Q: The target is RNA 2',3'-cyclic phosphodiesterase from a Gammaproteobacteria bacterium.

Target sequence: MAASRARSVRGGAERERRRRVFFALWPDEGTREALVRATQLAVERSAGRATPRANLHVTVAFLGAVSAAELARIRQISSPPAARFVLSIDTLGFRPRARLLWAAPGTVPPALLELESWLWSELAELGISRERRAYLPHVTLARRARHVSETLTLVRWPVAEFVLVESSPGARSSVYEILETWPLK

Starting binder: MSAEEELRALAEDYVENGSPSDEFDDDFFDDFDELIYELAYFFAERIGGLSPNDIYQFLYDFLT

Folding the sequences together gives this model.
Amino acid sequence: MAASRARSVRGGAERERRRRVFFALWPDEGTREALVRATQLAVERSAGRATPRANLHVTVAFLGAVSAAELARIRQISSPPAARFVLSIDTLGFRPRARLLWAAPGTVPPALLELESWLWSELAELGISRERRAYLPHVTLARRARHVSETLTLVRWPVAEFVLVESSPGARSSVYEILETWPLK
Amino acid sequence: MSAEEELRALAEDYVENGSPSDEFDDDFFDDFDELIYELAYFFAERIGGLSPNDIYQFLYDFLT
Repeated sequence: MAASRARSVRGGAERERRRRVFFALWPDEGTREALVRATQLAVERSAGRATPRANLHVTVAFLGAVSAAELARIRQISSPPAARFVLSIDTLGFRPRARLLWAAPGTVPPALLELESWLWSELAELGISRERRAYLPHVTLARRARHVSETLTLVRWPVAEFVLVESSPGARSSVYEILETWPLK
Repeated sequence: MSAEEELRALAEDYVENGSPSDEFDDDFFDDFDELIYELAYFFAERIGGLSPNDIYQFLYDFLT
């Protein structure tokens, strides 16, 4: 309690200069339409708060707040050795503790795992690291959701690039801006 | 009570009751990692002795 109040002025200035960023797979419009169509019934039946269609994505590596200097280095990472792939979104899931409805690939492409691993290796060289855990790629569909049992129509998502995204506050949800795009091989 | 016990209590309260304060709207975040990250920073301001990254790792495992 007391410690958090004692940090207000200096901490506030540093936070205002930091930008919240993550690496992601971002759908093209055709894929986005297919995702919405495939998940619409489940999202409606979940009675949760639906992710806006513009914000549907798969996170690859979440970095959080970074300084301007860190961001400049992050934007200069080289192209990864990871190959292009098709992400087959075919599984609907639910996390009861988070009340989270999500869609995911039942089989994660090896190239996506290679991309995720490579990104964390590059970030570690910049001093940004986290504990290892299994990477479970998913699209967040709704929060404050109930569990629904639906068969998900397959969405084929051709992935030829990944992006660095900045998150900033919006009126009703985060606003996401793509800062940088890297091609896959 | 240890910092870890306090963290678990806050996490359990979040599961049961949702947003931990009027200052935190968990519906705002459309990315699960972003939600957990912001929640971790929120909890870190209230719990001494744990870094936001440690809290993030705990919350991610706890909520999945």

A: All structures and outcomes here are computational predictions, not experimental measurements.

Q: The first variant mutates the binder with D31L, Q57F, F62W and T64I. What do the original residues touch?

A: D31, in a loop, hydrogen-bonds to target H57, T59 and the Y176 backbone. Q57 contacts target E131 and R133, while F62 and T64 meet target R97 and R95. The calculation strongly disfavors the variant and finds no reliable binding pose. Leucine cannot make aspartate's side-chain hydrogen bonds, which may matter, though no mutation is isolated.

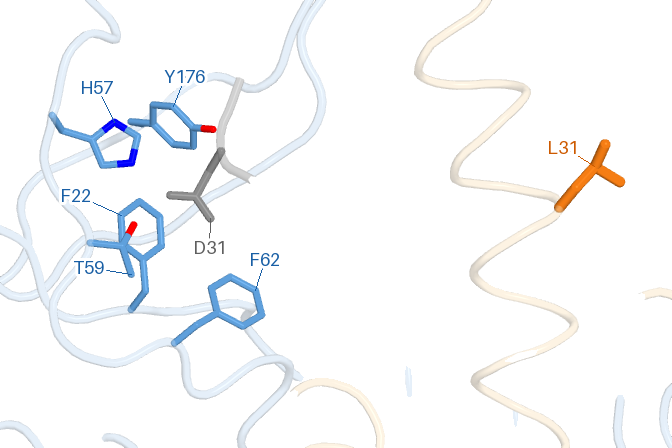
D31L overlaid on the template's pose near target H57, T59 and Y176, with the old side chain gray, the new orange and target residues blue. Dashes in these pictures mark polar contacts in a single prediction; a bond that most other predictions lack is treated as absent in the text.

Q: What about F28T with N53K?

A: Loop residue F28 lies against target P169 and R172 to S174, pairing backbones with S174. N53, in helix 3, grazes target R130. This is a predicted gain, and the variant becomes the template. T28 keeps the backbone pairing and R172 contact, while K53 hydrogen-bonds to target S129. Position 28 apparently needs no aromatic ring, but either mutation could supply the benefit.

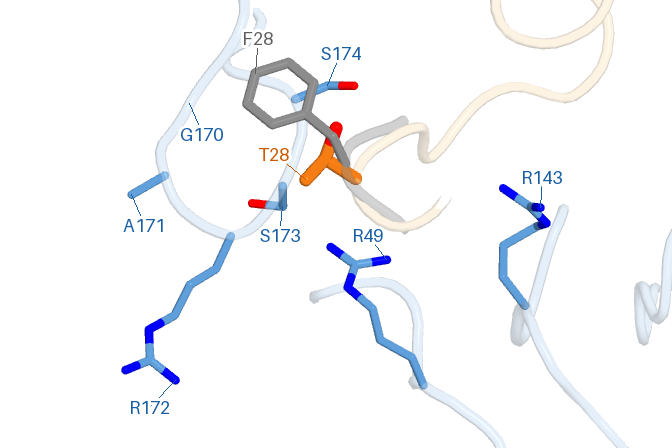
F28T beside target R172, S173 and S174.

Q: How do E34K, Y56F, Y60A and L63I fare?

A: E34, in helix 2, forms a salt bridge with target R20 and hydrogen-bonds to S167 and S174. Y56, Y60 and L63 rest on target E131, R133 and R97, respectively. A large loss is predicted, with no dependable pose. Reversing the charge beside R20 is a plausible cause.

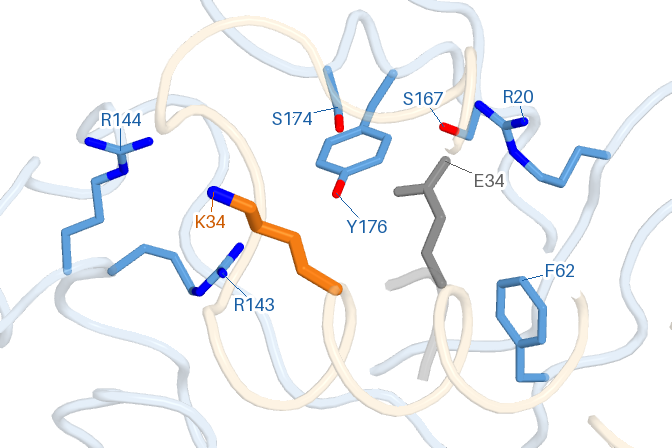
E34K overlaid on the template's pose near target R20, S167 and S174.

Q: And D31M with Y56R?

A: D31 bonds to target H57 and T59, and Y56 leans on target E131. The pair is heavily disfavored, and the binder's placement becomes uncertain. Arginine might suit a neighboring glutamate, so suspicion falls more on methionine, a poor substitute for a hydrogen-bonding carboxylate.

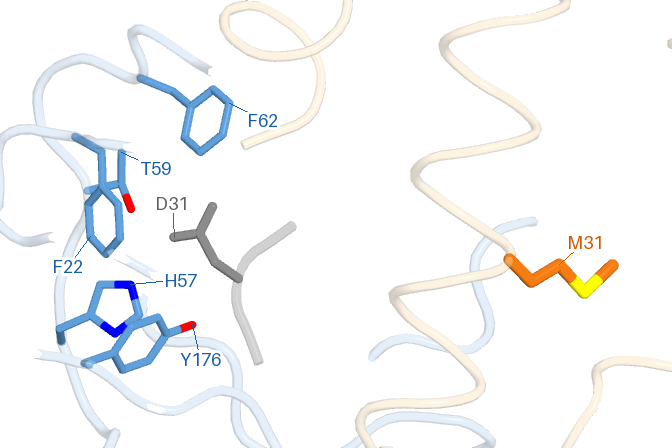
D31M overlaid on the template's pose near target H57 and T59.

Q: What happens with V15L and F62K?

A: Binder V15, in helix 1, and F62, in helix 3, both lie against target R97, and F62's backbone hydrogen-bonds to it. The result is a predicted loss. L15 keeps its contact, but K62 gives up the packing and hydrogen bond and brings positive charge near the arginine, probably repelling it.

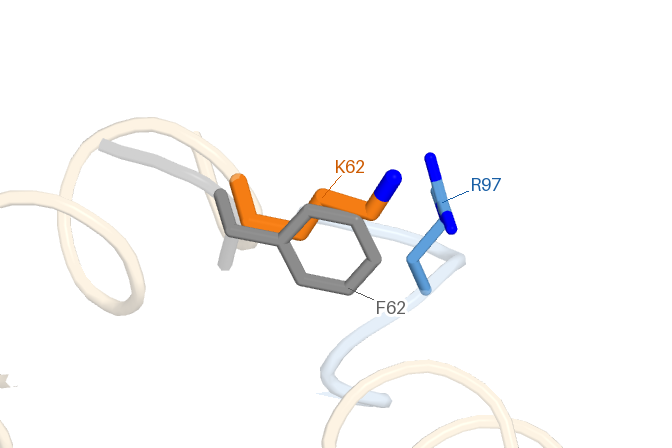
F62K next to target R97.

Q: Next come D31V, D33I, E34Q and T64W.

A: D31 and E34 hold their polar contacts around target H57 and R20. D33 touches target F62 and pairs with R133, while T64 only brushes target R95. The calculation strongly disfavors this set, yielding no trustworthy pose. Removing these acids from an arginine-rich site likely costs both attraction and hydrogen bonds.

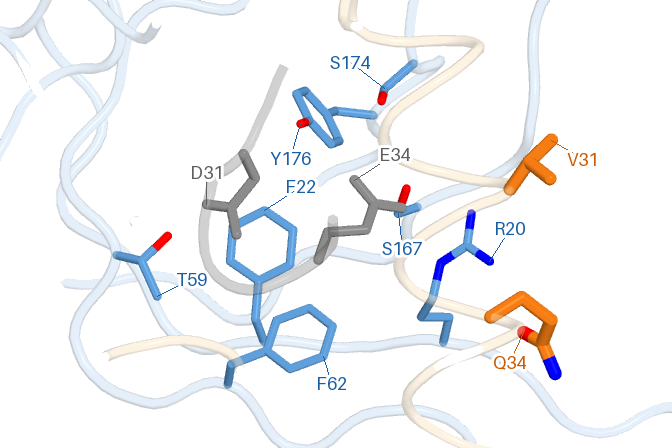
E34Q and D31V overlaid on the template's pose near target R20, T59 and S167.

Q: What of S19L, D30F, E38S and Q57N?

A: S19 has no lasting target contact. Loop residue D30 forms a salt bridge with target R49 and touches T51, N55 and Y176. E38 pairs with target R20, and Q57 lies on target E131 and R133. The calculation favors this variant, making it the template. F30 nestles among target R49 to P52, R143 and S173, and its backbone bonds to T140. S38 hydrogen-bonds to R20, N57 to R133, and L19 stays clear. The ring's broad packing plausibly outweighs the lost salt bridges, though its share is not isolated.

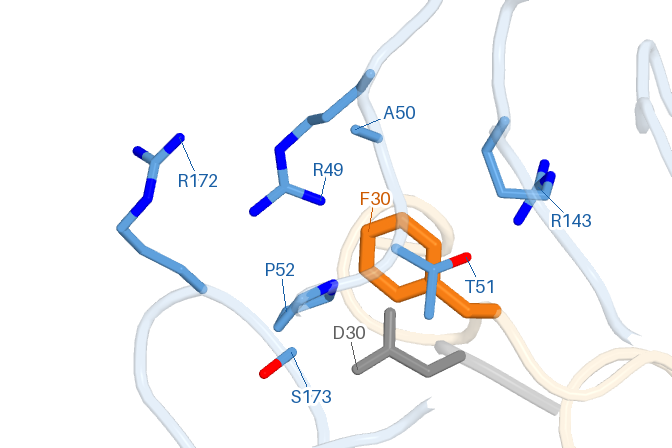
D30F among target R49, A50, T51, P52 and R143.

Q: How about Y37W, N57E, F62E and L63Y?

A: Y37, in helix 2, covers target R20, F62 and G64 and hydrogen-bonds to the A65 backbone. N57 contacts target E131 and R133; binder F62 and L63 flank target R97. The predicted loss is large, and no pose is convincing. Tryptophan lacks tyrosine's hydroxyl, and E57 could repel E131, but both explanations are tentative.

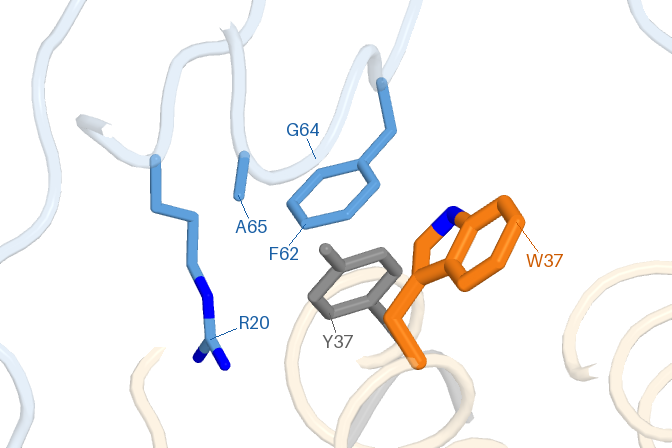
Y37W overlaid on the template's pose near target F62, G64 and A65.

Q: And E34S, Y37D, L63W and T64S?

A: E34 and Y37 share target R20 and F62, L63 touches target R97, and T64 skims target R95. These mutations are strongly disfavored, leaving the pose unresolved. The shorter residues at 34 and 37 probably cannot maintain the salt bridge and aromatic packing.

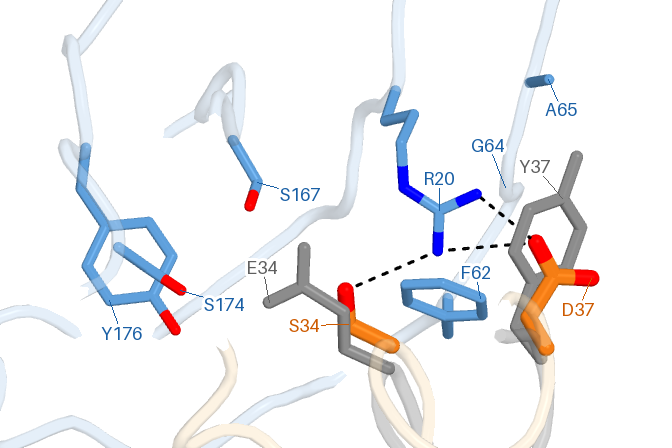
E34S and Y37D near target R20, F62 and A65.

Q: What do F30Y, D33G, E34M and Y56W do?

A: F30 sits against target R49 to P52, D33 touches target F62, E34 pairs with target R20, and Y56 has only glancing contacts. The mutations bring a large predicted loss, without a reliable pose. Methionine removes E34's charge and glycine may loosen helix 2, so tyrosine at 30 cannot be judged separately.

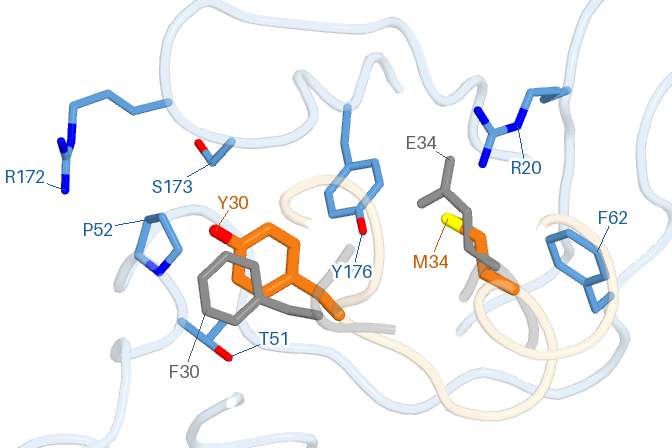
F30Y and E34M near target T51, P52 and R20.

Q: What about Y14W with F29P?

A: Y14 grazes target R143, and loop residue F29 bonds to it through the backbone. The calculation disfavors the pair by a wide margin. Yet P29 keeps that bond and W14 remains peripheral, so the contacts do not explain the result.

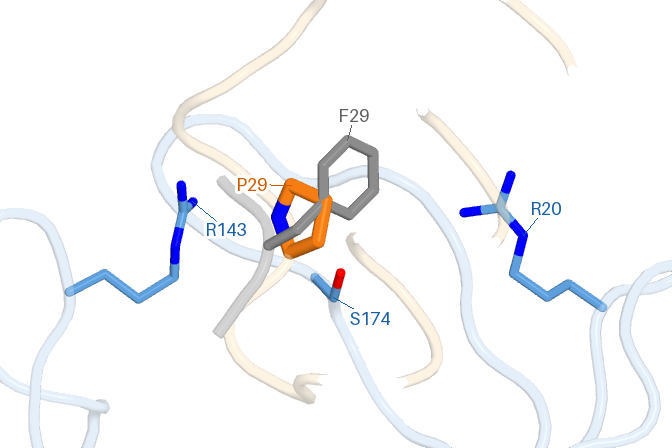
F29P near target R143.

Q: Next are V15T, F30H, Y37R and F62W.

A: V15 and binder F62 touch target R97, F30 lies along target R49 to P52, and Y37 reaches target G64 and A65. A large loss is predicted. T15 and W62 preserve their contacts, but H30 loses target R49, A50, R143 and the T140 bond. R37 gains a salt bridge with target E131 while abandoning R20, G64 and A65. Thinner packing at 30 and 37 is the likely cost.

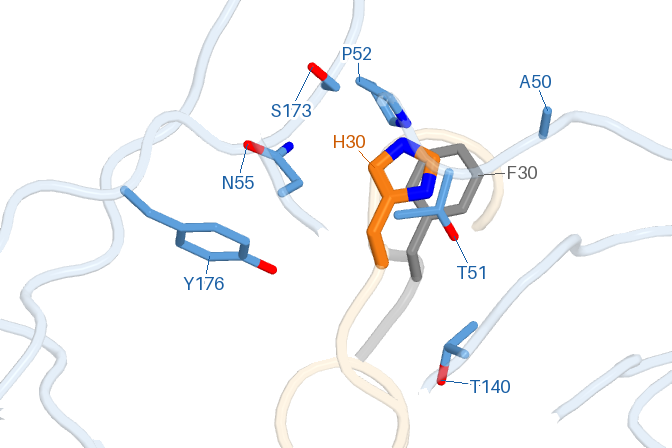
F30H near target T51, P52 and S173.

Q: How do D27P and F29P fare together?

A: D27 forms a salt bridge with target R144 and a backbone bond to R49, while F29's backbone bonds to target R143. The variant is strongly disfavored. All these bonds disappear, as does binder D26's backbone bond to R143, and P27 instead meets target G170 and R172. The rigid prolines probably reshape the loop.

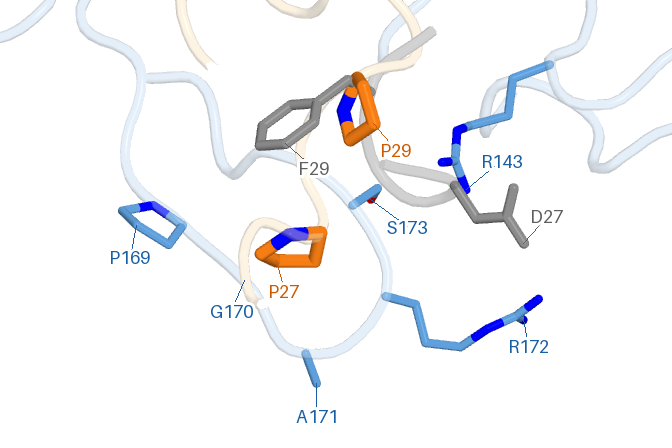
D27P and F29P near target R143, G170 and R172, with the old binder laid onto the new pose.

Q: And E34S, Y37H, N57Q and Y60L?

A: E34 and Y37 meet target R20 and F62, while N57 and Y60 contact target R133. The calculation gives a large loss and no credible pose. Glutamine occupied position 57 earlier, so the mutations at 34, 37 and 60 are likelier causes.

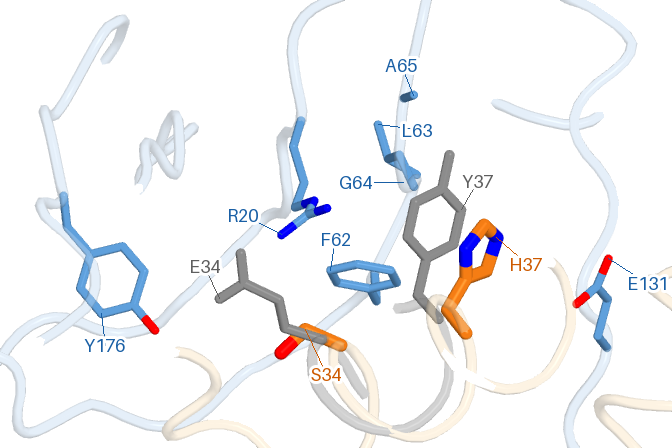
E34S and Y37H near target R20, F62 and G64.

Q: What happens with D33P and Y41E?

A: D33 rests on target F62, and Y41 makes no persistent contact. The prediction is essentially unchanged, so the template stays. P33 still touches target F62, and E41 adds a salt bridge with target R20. Proline may be tolerated because this is the first turn of helix 2, while the extra charge pair brings no evident net benefit.

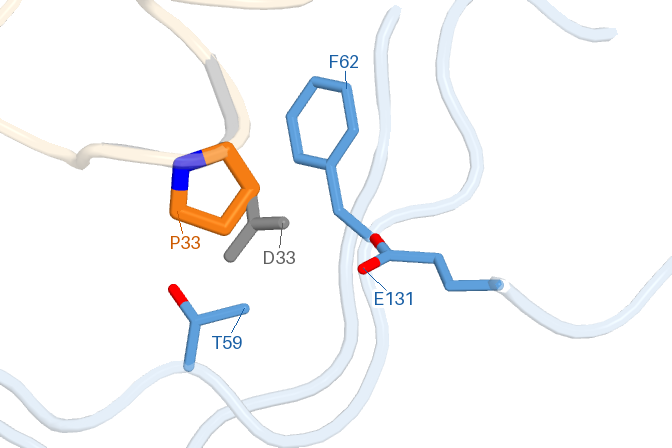
D33P beside target F62.

Q: What about F29W with L35R?

A: F29's backbone bonds to target R143, and L35, in helix 2, lies against that same arginine. The outcome is a large predicted loss. W29 touches target R20 and P169 but loses the bond, and R35 places positive charge beside R143. Repulsion and a shifted loop may both contribute.

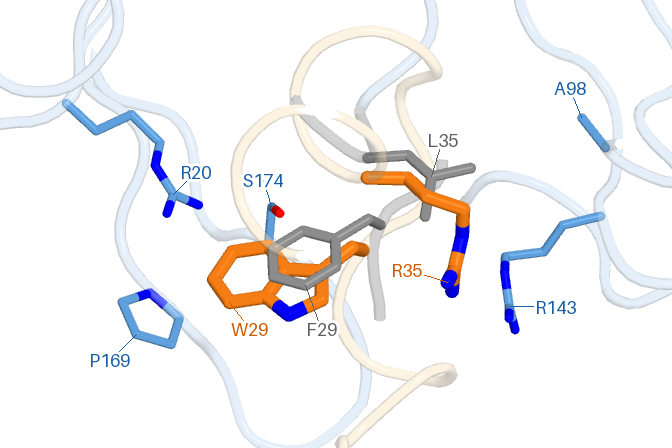
F29W and L35R near target R20, R143 and P169.

Q: Which design is best overall?

A: The template carrying F28T, N53K, S19L, D30F, E38S and Q57N is strongly favored over the start, and its interface is predicted with confidence.

Final binder: MSAEEELRALAEDYVENGLPSDEFDDDTFFDFDELIYSLAYFFAERIGGLSPKDIYNFLYDFLT

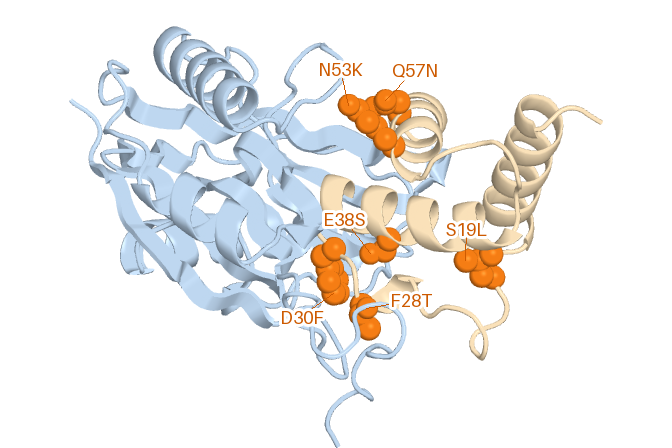
The final complex, with the target pale blue, the binder pale orange and side chains that differ from the start as orange spheres.

Q: What does this target want from a binder?

A: The predictions favor acids placed precisely within its arginine-rich site: binder D31 at target H57 and T59, E34 at target R20, and D26 and D27 at target R143 and R144. They also favor phenylalanine at 30 against target R49 to P52, tyrosine at 37 over target F62 and G64, and nonpolar V15, F62 and L63 around target R97. The loop's backbone bonds appear worth preserving, with threonine sufficient at 28.

Since mutations come in groups, these assignments are inferences. Still, every variant replacing binder D31, E34 or Y37 is strongly disfavored. The predictions also argue against prolines at 27 and 29, and against positive side chains at 35 or 62, where they face the target's arginines.